Q: The target is a DUF4015 domain-containing protein from a marine sediment metagenome: MNSPDWYSPDSIDYSSSQIIWLMPHLQDIKTGFWPPRHSEVGYSGSSKGRVINKEAKFTKPCIVAAELEVKIEKQGLDGILLEYIYSNPQNYYENVQHVANALRVPTDEIFQRMRKTLERMTQ

The starting binder is an antibody Fv with a heavy chain (HC) and a light chain (LC): VH: EVQLLESGGGLVQPGGSLRLSCAASGLDLDDYDMTWVRQAPGKGLEWVSGIHIGGAYTYYADSVKGRFTISRDNSKNTLYLQMNSLRAEDTAVYYCAKDGYEPDKKGYWGQGTLVTVSS VL: DIQMTQSPSSLSASVGDRVTITCRSSQGISSLLAWYQQKPEKAPQSLIYAASSLHSGVPSRFSGSGSGTDFTLTISNLQPEDFATYYCQQYSKYPWTFGGGTKVEIK

Structure prediction before any mutation:
């Protein structure tokens, strides 16, 4: 049985799926916190009491965050929209609707722009 | 062309476990929110669980939280529902479904698999 | 969680009639509401998304309207194949939720 997707810092190659996966975690990753694998045994590894390991654990997440932020910045407005839409996946469809309303375009245009933006970011 | 095919239903005693499978063809499960929806005999539809695009988050109805686990295997393009601590009120036909809330994408439902929880 | 209240629970109508089914959410969901049709012993089928957008292949006699908390499915010129149970569902926030259903029966 496989769990929900999880990626180690070393496995990140910025596929579309990985970019989507990273977005909700970006603020934590910027501080050196990498999301734990859900099924890790023996750790009460909730957010409380986290310690950034200055030796190694801090460096990899921060590099991934910096690289992702550069990719977002290169996309201009579409990068800002993508970050807004994918950072709160509980509200994904609501986020798309809000963007469509703000830009006064149909939601289909937003879905298409986000797909194209993701494709550009994987290159 | 797109097919969702559920399997793994059957008769199980209360407290038992069962794993449902939903094999997909004609689409990549990783591109969509996928859900399990159930329907008790003679009753309406009840949303059970969902897995978000990209797979980072899973969601559950309160009635099944802590007992059911949704997952997927992208290499087999298959969605799963692990059901533990089954109760009589879990008796239902279980459907897997792909969202259809985008203009260029259709929603698809499987035909369902029956789970009966009975002494 | 967002509750969806659907009414009526059942109705009887004749071929050719105009039928209206309502769905109300417990909090605002914008236009993030879908409608489904289910015939006996069959899986549900998608009719409408985004409150008012018809899925491809759905006859134009089906229409949806509403936003915020109050939504309506209308079937104009009811046909024999339209006798089914209809469900609304919000997809604004997880967990997604269905209305209780409306059974449309032939008079």
């Amino acid at each position: 049985m496989n769990s929900p997707d999880w990626y180690s810092p070393d496995s990140i190659d910025y596929s579309s799926s990985q970019i989507i996966w990273l977005m909700p975690h970006l603020q934590d990753i910027k501080t050196g916190f990498w999301p734990p694998r859900h099924s890790e045994v023996g750790y009460s590894g909730s957010s409380k009491g986290r310690v950034i390991n200055k030796e190694a654990k801090f460096t990899k997440p921060c590099i991934v965050a910096a690289e992702l932020e550069v990719k977002i910045e290169k996309q201009g407005l579409d990068g800002i929209l993508l970050e807004y839409i994918y950072s709160n996946p509980q509200n994904y469809y609501e986020n798309v609707q809000h963007v469509a309303n703000a830009l006064r375009v149909p939601t289909d245009e937003i879905f298409q722009r986000m797909r194209k933006t993701l494709e550009r970011m994987t290159q | 062309e797109v097919q969702l095919l559920e399997s793994g239903g059957g008769l199980v005693q209360p407290g038992g476990s069962l794993r449902l499978s939903c094999a997909a063809s004609g689409l990549d499960l990783d591109d969509y929110d996928m859900t399990w929806v159930r329907q008790a005999p003679g009753k309406g539809l009840e949303w059970v669980s969902g897995i978000h695009i990209g797979g980072a988050y899973t969601y559950y109805a309160d009635s099944v939280k802590g007992r059911f686990t949704i997952s997927r295997d992208n290499s087999k393009n298959t969605l799963y529902l692990q059901m533990n601590s089954l109760r009589a009120e879990d008796t239902a036909v279980y459907y897997c479904a792909k969202d259809g809330y985008e203009p260029d994408k259709k929603g698809y439902w499987g035909q369902g698999t029956l789970v009966t929880v009975s002494s | 969680d967002i509750q969806m209240t659907q009414s009526p629970s059942s109705l009887s109508a004749s071929v050719g009639d105009r039928v209206t089914i309502t769905c109300r959410s417990s909090q605002g969901i914008s236009s993030l509401l879908a409608w489904y049709q289910q015939k006996p012993e069959k899986a549900p089928q998608s009719l409408i998304y985004a409150a008012s957008s018809l899925h491809s292949g759905v006859p134009s006699r089906f229409s949806g309207s509403g936003s915020g908390t109050d939504f309506t499915l209308t079937i104009s010129n009811l046909q024999p194949e339209d006798f089914a149970t209809y469900y609304c569902q919000q997809y604004s926030k997880y967990p997604w939720t269905f209305g209780g259903g409306t059974k449309v029966e032939i008079k």

Where do they meet?

A: HC CDR2 lies against the target's Trp21, Pro24, Pro89 and Tyr92, both CDR3 loops surround its Tyr93, and HC CDR3 reaches its Asp108, Phe111 and Arg115. Every structure and change in binding here is computed, not measured. Numbering is sequential along each chain, and residues without HC or LC are the target's. Each trial is compared with the template, the best design so far.

Q: LC Ser92, in CDR3, only grazes Gln90, Asn91 and Glu94. How does mutating it to Thr affect complex formation?

A: It is predicted to be about the same, so the template stays. Thr rests against Glu94, but HC Tyr59 loses its hydrogen bond to the Gln90 backbone, perhaps cancelling any gain.

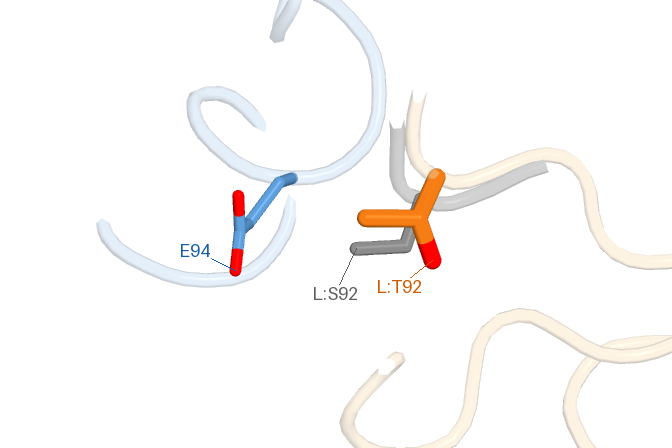
LC Ser92 to Thr beside Glu94, with the old side chain gray, the new one orange and the target blue. In every panel, a dashed line is a polar contact in that particular model; the discussion ignores those that don't recur across predictions.

Q: HC His52 lies against Pro89 and Tyr92, HC Gly55 shares a backbone hydrogen bond with Asp5, and LC Tyr94 touches and hydrogen-bonds to Gln90. Can I mutate them to Tyr, Glu and Val, respectively, without losing binding?

A: No, predicted binding drops. The new HC residues hardly reach the target, and Val touches Gln90 without the hydrogen bond. Any of these losses could be responsible.

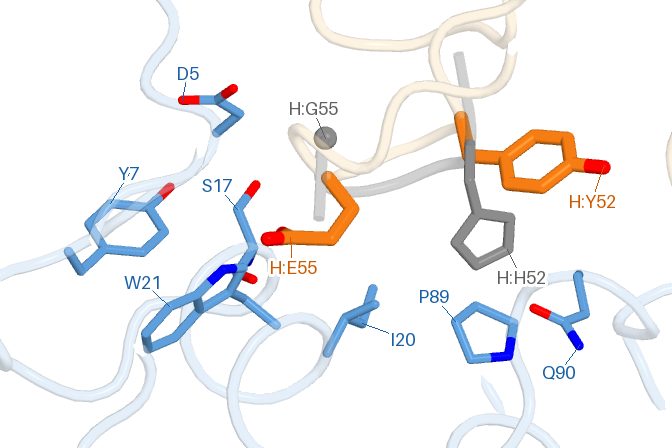
HC Gly55 to Glu and HC His52 to Tyr, with Asp5, Tyr7, Ser17, Pro89 and Gln90.

Q: In HC CDR3, Gly100 has no lasting contact and Pro103 touches Asp108. Does HC Gly100 to Glu with HC Pro103 to Lys hurt binding?

A: No, it is predicted to help, and this becomes the template. Glu makes no lasting contact either, while the Lys backbone hydrogen-bonds to Asp108. Unlike proline, lysine has a backbone NH to donate and a charge that suits an acidic neighbour, though neither mutation is tested alone.

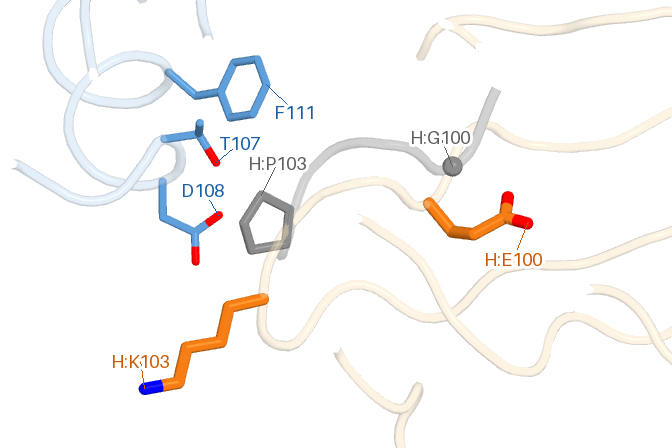
HC Pro103 to Lys and HC Gly100 to Glu, with Thr107, Asp108 and Phe111.

Q: HC His52 now hydrogen-bonds to Tyr86 and touches Tyr92, HC Tyr59 holds Pro89 and Gln90, and HC Glu102 touches Phe111 and pairs with Arg115. What happens to affinity when they become Gln, Glu and Asp, respectively?

A: Predicted affinity holds about steady, and the template stays. The pose shifts: Gln hydrogen-bonds to the Pro89 backbone, Glu loses contact, and Asp keeps the salt bridge but sits near the like-charged Asp108. Gains and losses may balance.

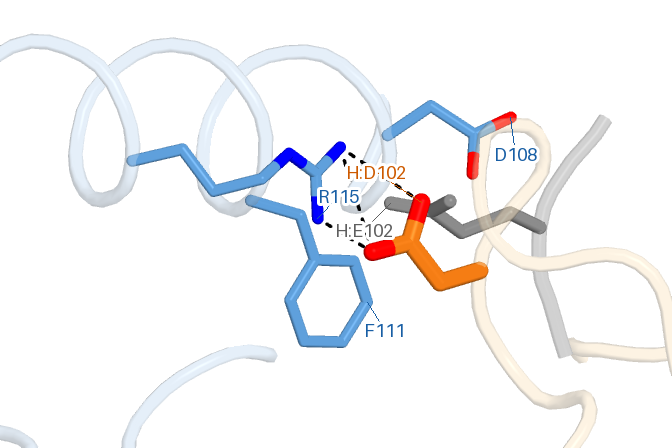
HC Glu102 to Asp, with Asp108, Phe111 and Arg115.

Q: LC Tyr91, in CDR3, leans against Tyr93. Is LC Tyr91 to Phe worth pursuing?

A: No, it is predicted to bind far worse. Phe still meets Tyr93, though LC Lys93 loses its salt bridge to Glu94. The missing hydroxyl may support the loop's shape, but the contacts don't explain so large a drop.

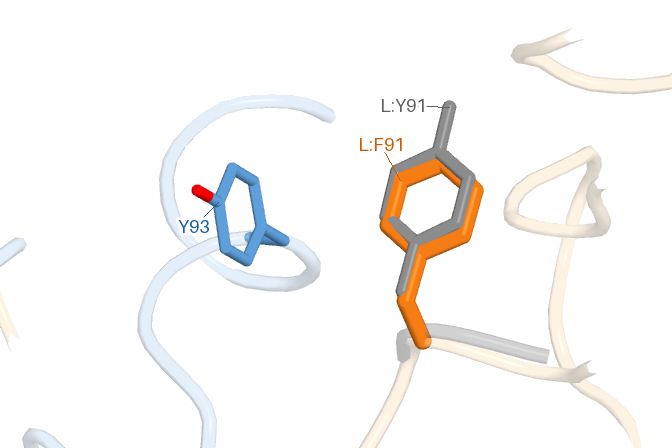
LC Tyr91 to Phe beside Tyr93.

Q: HC Gly55 skims Ser3, Pro4 and Ser17. HC Tyr57 covers Ile20, Trp21, Pro24 and Pro89, with hydrogen bonding to the target's backbone, and HC Tyr101 touches Tyr93. What is the outcome of mutating them to Val, Asp and Arg, respectively?

A: Complex formation is predicted to be strongly disfavoured. Val reaches Ile20 and Arg keeps Tyr93, but Asp only brushes Pro89. Replacing a ring with a small charged group on this hydrophobic patch is a plausible cause, though not isolated.

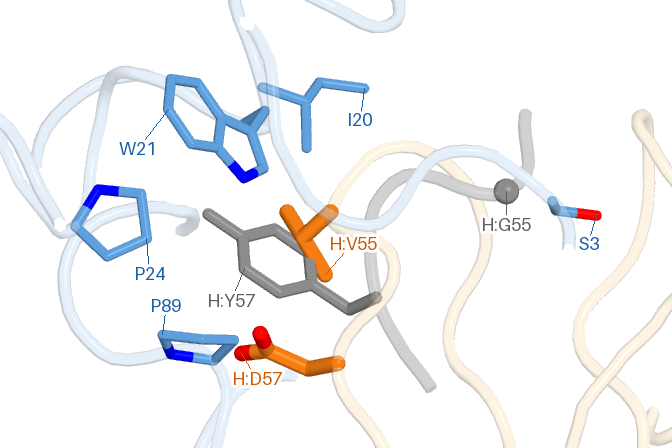
HC Tyr57 to Asp and HC Gly55 to Val, with Ser3, Ile20, Trp21, Pro24 and Pro89.

Q: LC Tyr94 lies along Gln90, and their backbones hydrogen-bond. Can I safely order LC Tyr94 to Leu?

A: No, predicted binding falls sharply, and the variant has no reliable placement on the target. The flat ring may seat this loop in a way that branched side chains like Leu or Val cannot.

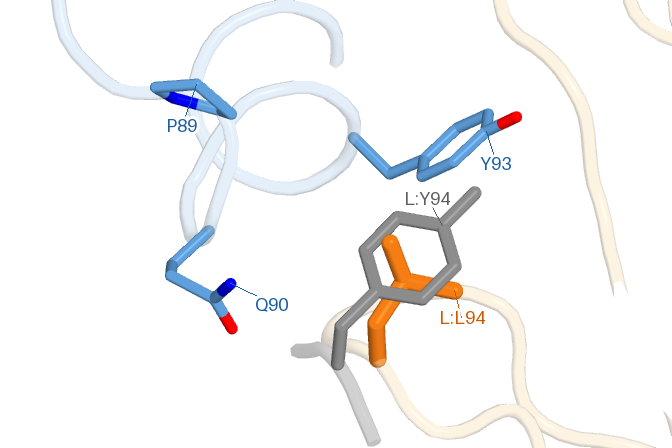
LC Tyr94 to Leu, with Pro89, Gln90 and Tyr93.

Q: LC Trp96, in CDR3, sits against Tyr93. Does LC Trp96 to Phe hurt binding?

A: No, it is predicted to help and joins the template. Phe keeps the same contact. A smaller ring may fit better beside Tyr93, though the contacts show no difference.

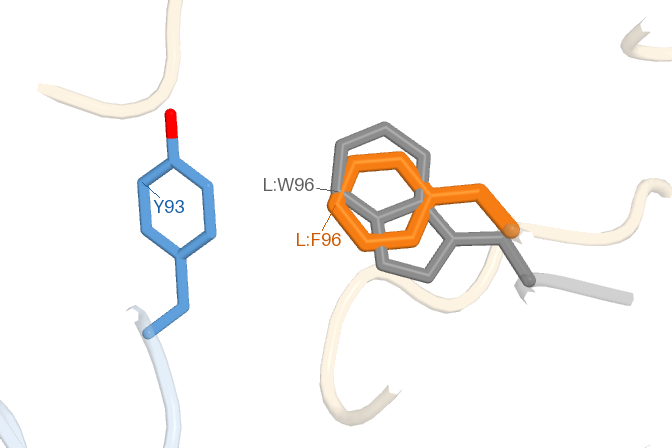
LC Trp96 to Phe beside Tyr93.

Q: HC Asp33, in CDR1, hydrogen-bonds to Tyr93. What happens to affinity with HC Asp33 to Asn?

A: Predicted affinity holds about steady, so Asp stays. Asn keeps the hydrogen bond, suggesting that the charge is dispensable.

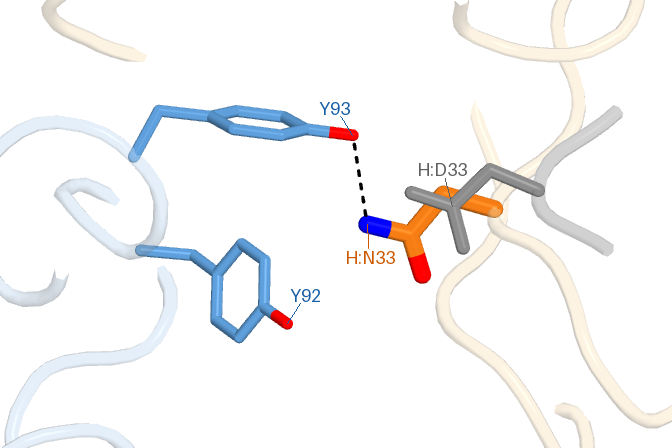
HC Asp33 to Asn, with Tyr92 and Tyr93.

Q: HC His52 touches Tyr86 and Tyr92 and hydrogen-bonds to the former. Is HC His52 to Met worth pursuing?

A: Yes, it is predicted to bind better and enters the template. Met gives up the hydrogen bond and nestles against Pro89 and Tyr92. A flexible nonpolar chain probably suits these rings, which the bulkier Tyr tried earlier scarcely reached.

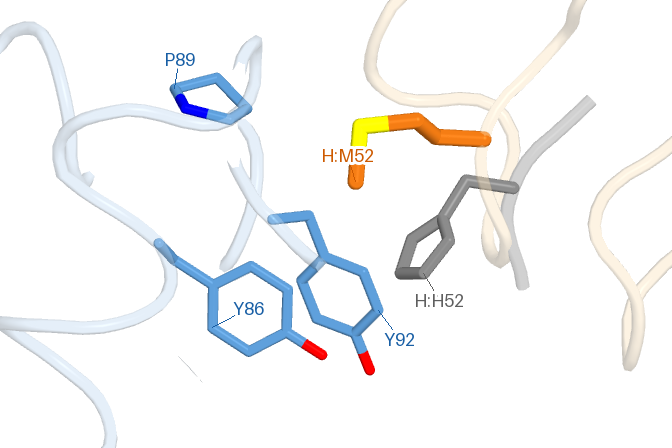
HC His52 to Met, with Tyr86, Pro89 and Tyr92.

Q: HC Tyr59 rests on Gln90 and hydrogen-bonds to its backbone. How does HC Tyr59 to Lys affect complex formation?

A: It is predicted to be disfavoured. Lys only grazes Gln90, and the LC Tyr94 backbone bond to that residue disappears. The ring probably helps hold Gln90; Glu also lost contact here, but its companion mutations may have compensated.

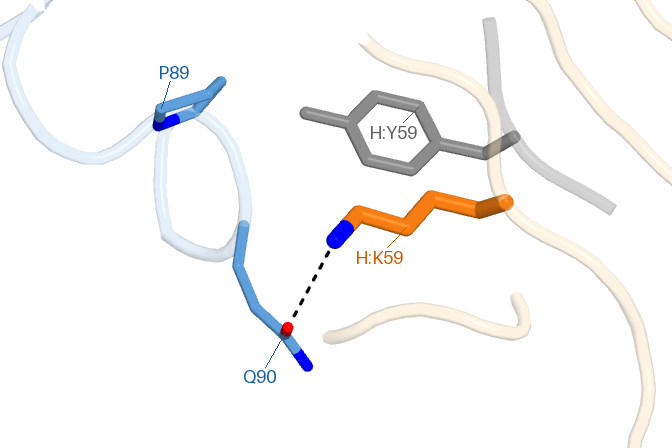
HC Tyr59 to Lys, with Pro89 and Gln90.

Q: HC Tyr57 covers Trp21, Pro24 and Pro89 and hydrogen-bonds to His25 and the Trp21 backbone. Can I order HC Tyr57 to Phe without losing binding?

A: Yes, predicted binding holds about steady, though the template keeps Tyr. Phe loses the hydrogen bonds but lies against Ile20, Pro24 and Pro89, so the ring seems to matter more than the hydroxyl.

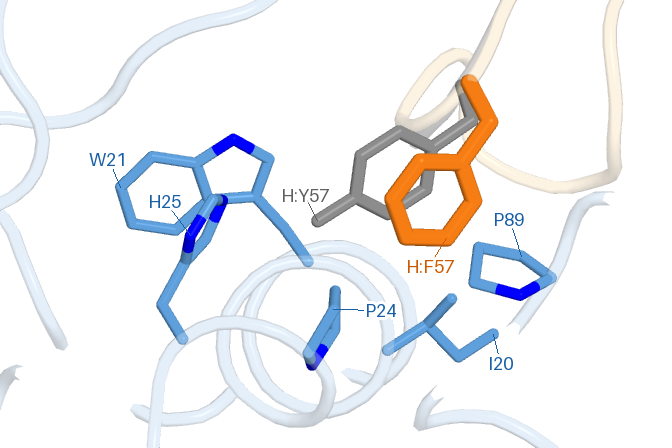
HC Tyr57 to Phe, with Ile20, Trp21, Pro24, His25 and Pro89.

Q: HC Tyr57 covers that same patch, LC Ser92 skims Gln90, Asn91 and Glu94, and LC Tyr94 grips Gln90. Does mutating them to Ser, Asp and Asn, respectively, hurt binding?

A: Yes, it is predicted to hurt badly, and no credible complex emerges. Two rings vanish and an acid arrives near Glu94; any of these could contribute.

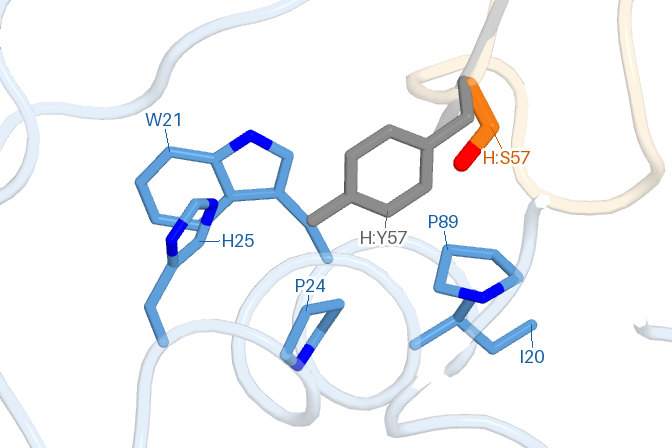
HC Tyr57 to Ser laid onto the template's pose, with Ile20, Trp21, Pro24, His25 and Pro89.

Q: LC Lys93, in CDR3, now touches Gln90. What happens to affinity with LC Lys93 to Asp?

A: Predicted affinity falls steeply. Asp hydrogen-bonds to Gln90, but the neighbouring LC Tyr94 loses its backbone-to-backbone bond there. Repulsion may contribute, since Lys paired with Glu94 in earlier structures.

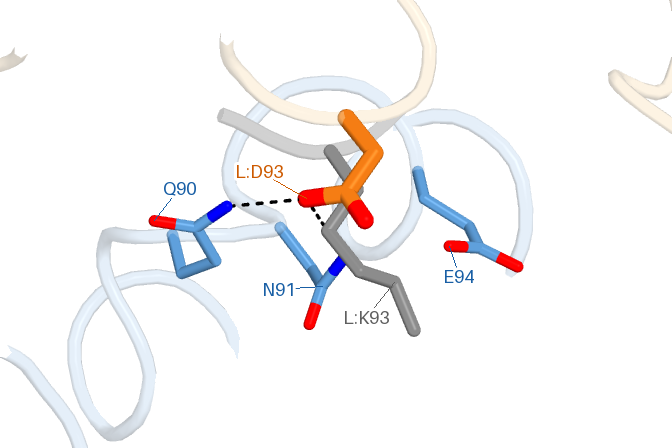
LC Lys93 to Asp, with Gln90, Asn91 and Glu94.

Q: HC Ile53 brushes Ile20, LC Leu32 touches Tyr93 and Glu94, and LC Tyr91 meets Tyr93. Is a variant with Thr, Phe and Phe, respectively, worth pursuing?

A: No, it is predicted to bind far worse, with no dependable pose. LC Tyr91 to Phe was costly alone and may be enough to explain this, so the other mutations can't be judged.

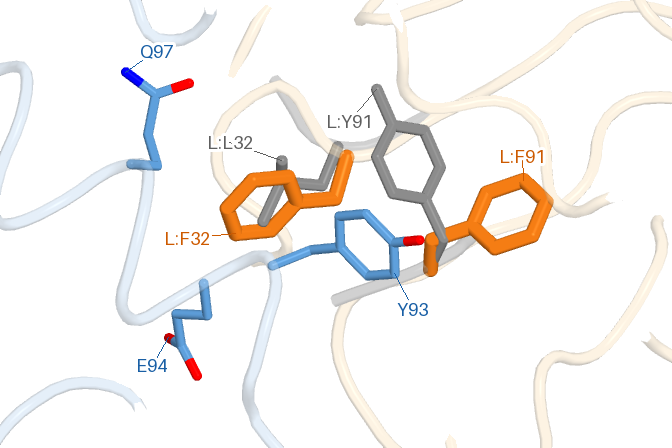
LC Leu32 to Phe and LC Tyr91 to Phe laid onto the template's pose, with Tyr93, Glu94 and Gln97.

Q: HC Asp33 hydrogen-bonds to Tyr93, HC Ala56 touches Ile20 and Trp21, and LC His55 has no lasting contact. What is the outcome of mutating them to Thr, Ser and Gln, respectively?

A: Complex formation is predicted to be favoured, making this the template. Thr keeps the hydrogen bond and also presses against Tyr92 and Tyr93. Ser stays on Trp21 and bonds to the Pro4 backbone, while Gln remains out of contact. Small hydroxyl-bearing side chains may suit both HC sites, but the credit can't be divided.

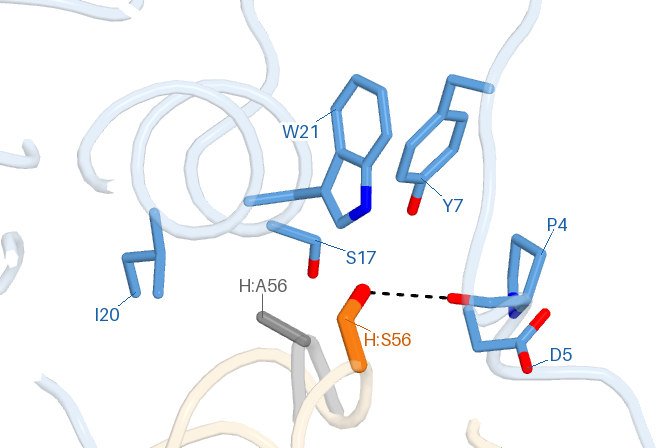
HC Ala56 to Ser, with Pro4, Asp5, Ile20 and Trp21.

Q: Which design is best overall?

A: That last template, which is predicted to bind far better than the start. It carries HC Thr33, Met52, Ser56, Glu100 and Lys103, with LC Gln55 and Phe96: VH: EVQLLESGGGLVQPGGSLRLSCAASGLDLDDYTMTWVRQAPGKGLEWVSGIMIGGSYTYYADSVKGRFTISRDNSKNTLYLQMNSLRAEDTAVYYCAKDEYEKDKKGYWGQGTLVTVSS VL: DIQMTQSPSSLSASVGDRVTITCRSSQGISSLLAWYQQKPEKAPQSLIYAASSLQSGVPSRFSGSGSGTDFTLTISNLQPEDFATYYCQQYSKYPFTFGGGTKVEIK

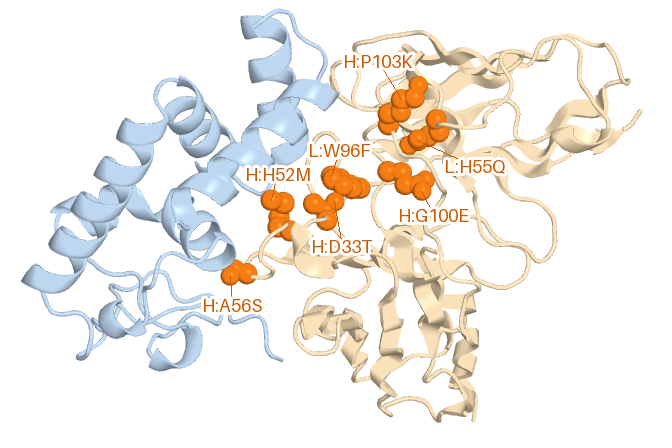
The final complex, with the target pale blue, the binder pale orange and mutated side chains as orange spheres.

Q: What does this target want from a binder?

A: The predictions favour aromatic rings around Gln90 and Tyr93: Tyr at HC 59, LC 91 and LC 94, and Phe over Trp at LC 96. They favour Tyr or Phe at HC 57 for the Pro24 patch, Met at HC 52 against Pro89 and Tyr92, and Lys at LC 93. With less certainty, they favour hydrogen-bonding Thr at HC 33 and Ser at HC 56, Lys at HC 103 beside Asp108, and an acid at HC 102 for Arg115. They disfavour removing the LC Tyr91 hydroxyl, putting an acid at LC 93 or Lys at HC 59, and giving up the ring at LC 94 or, probably, HC 57.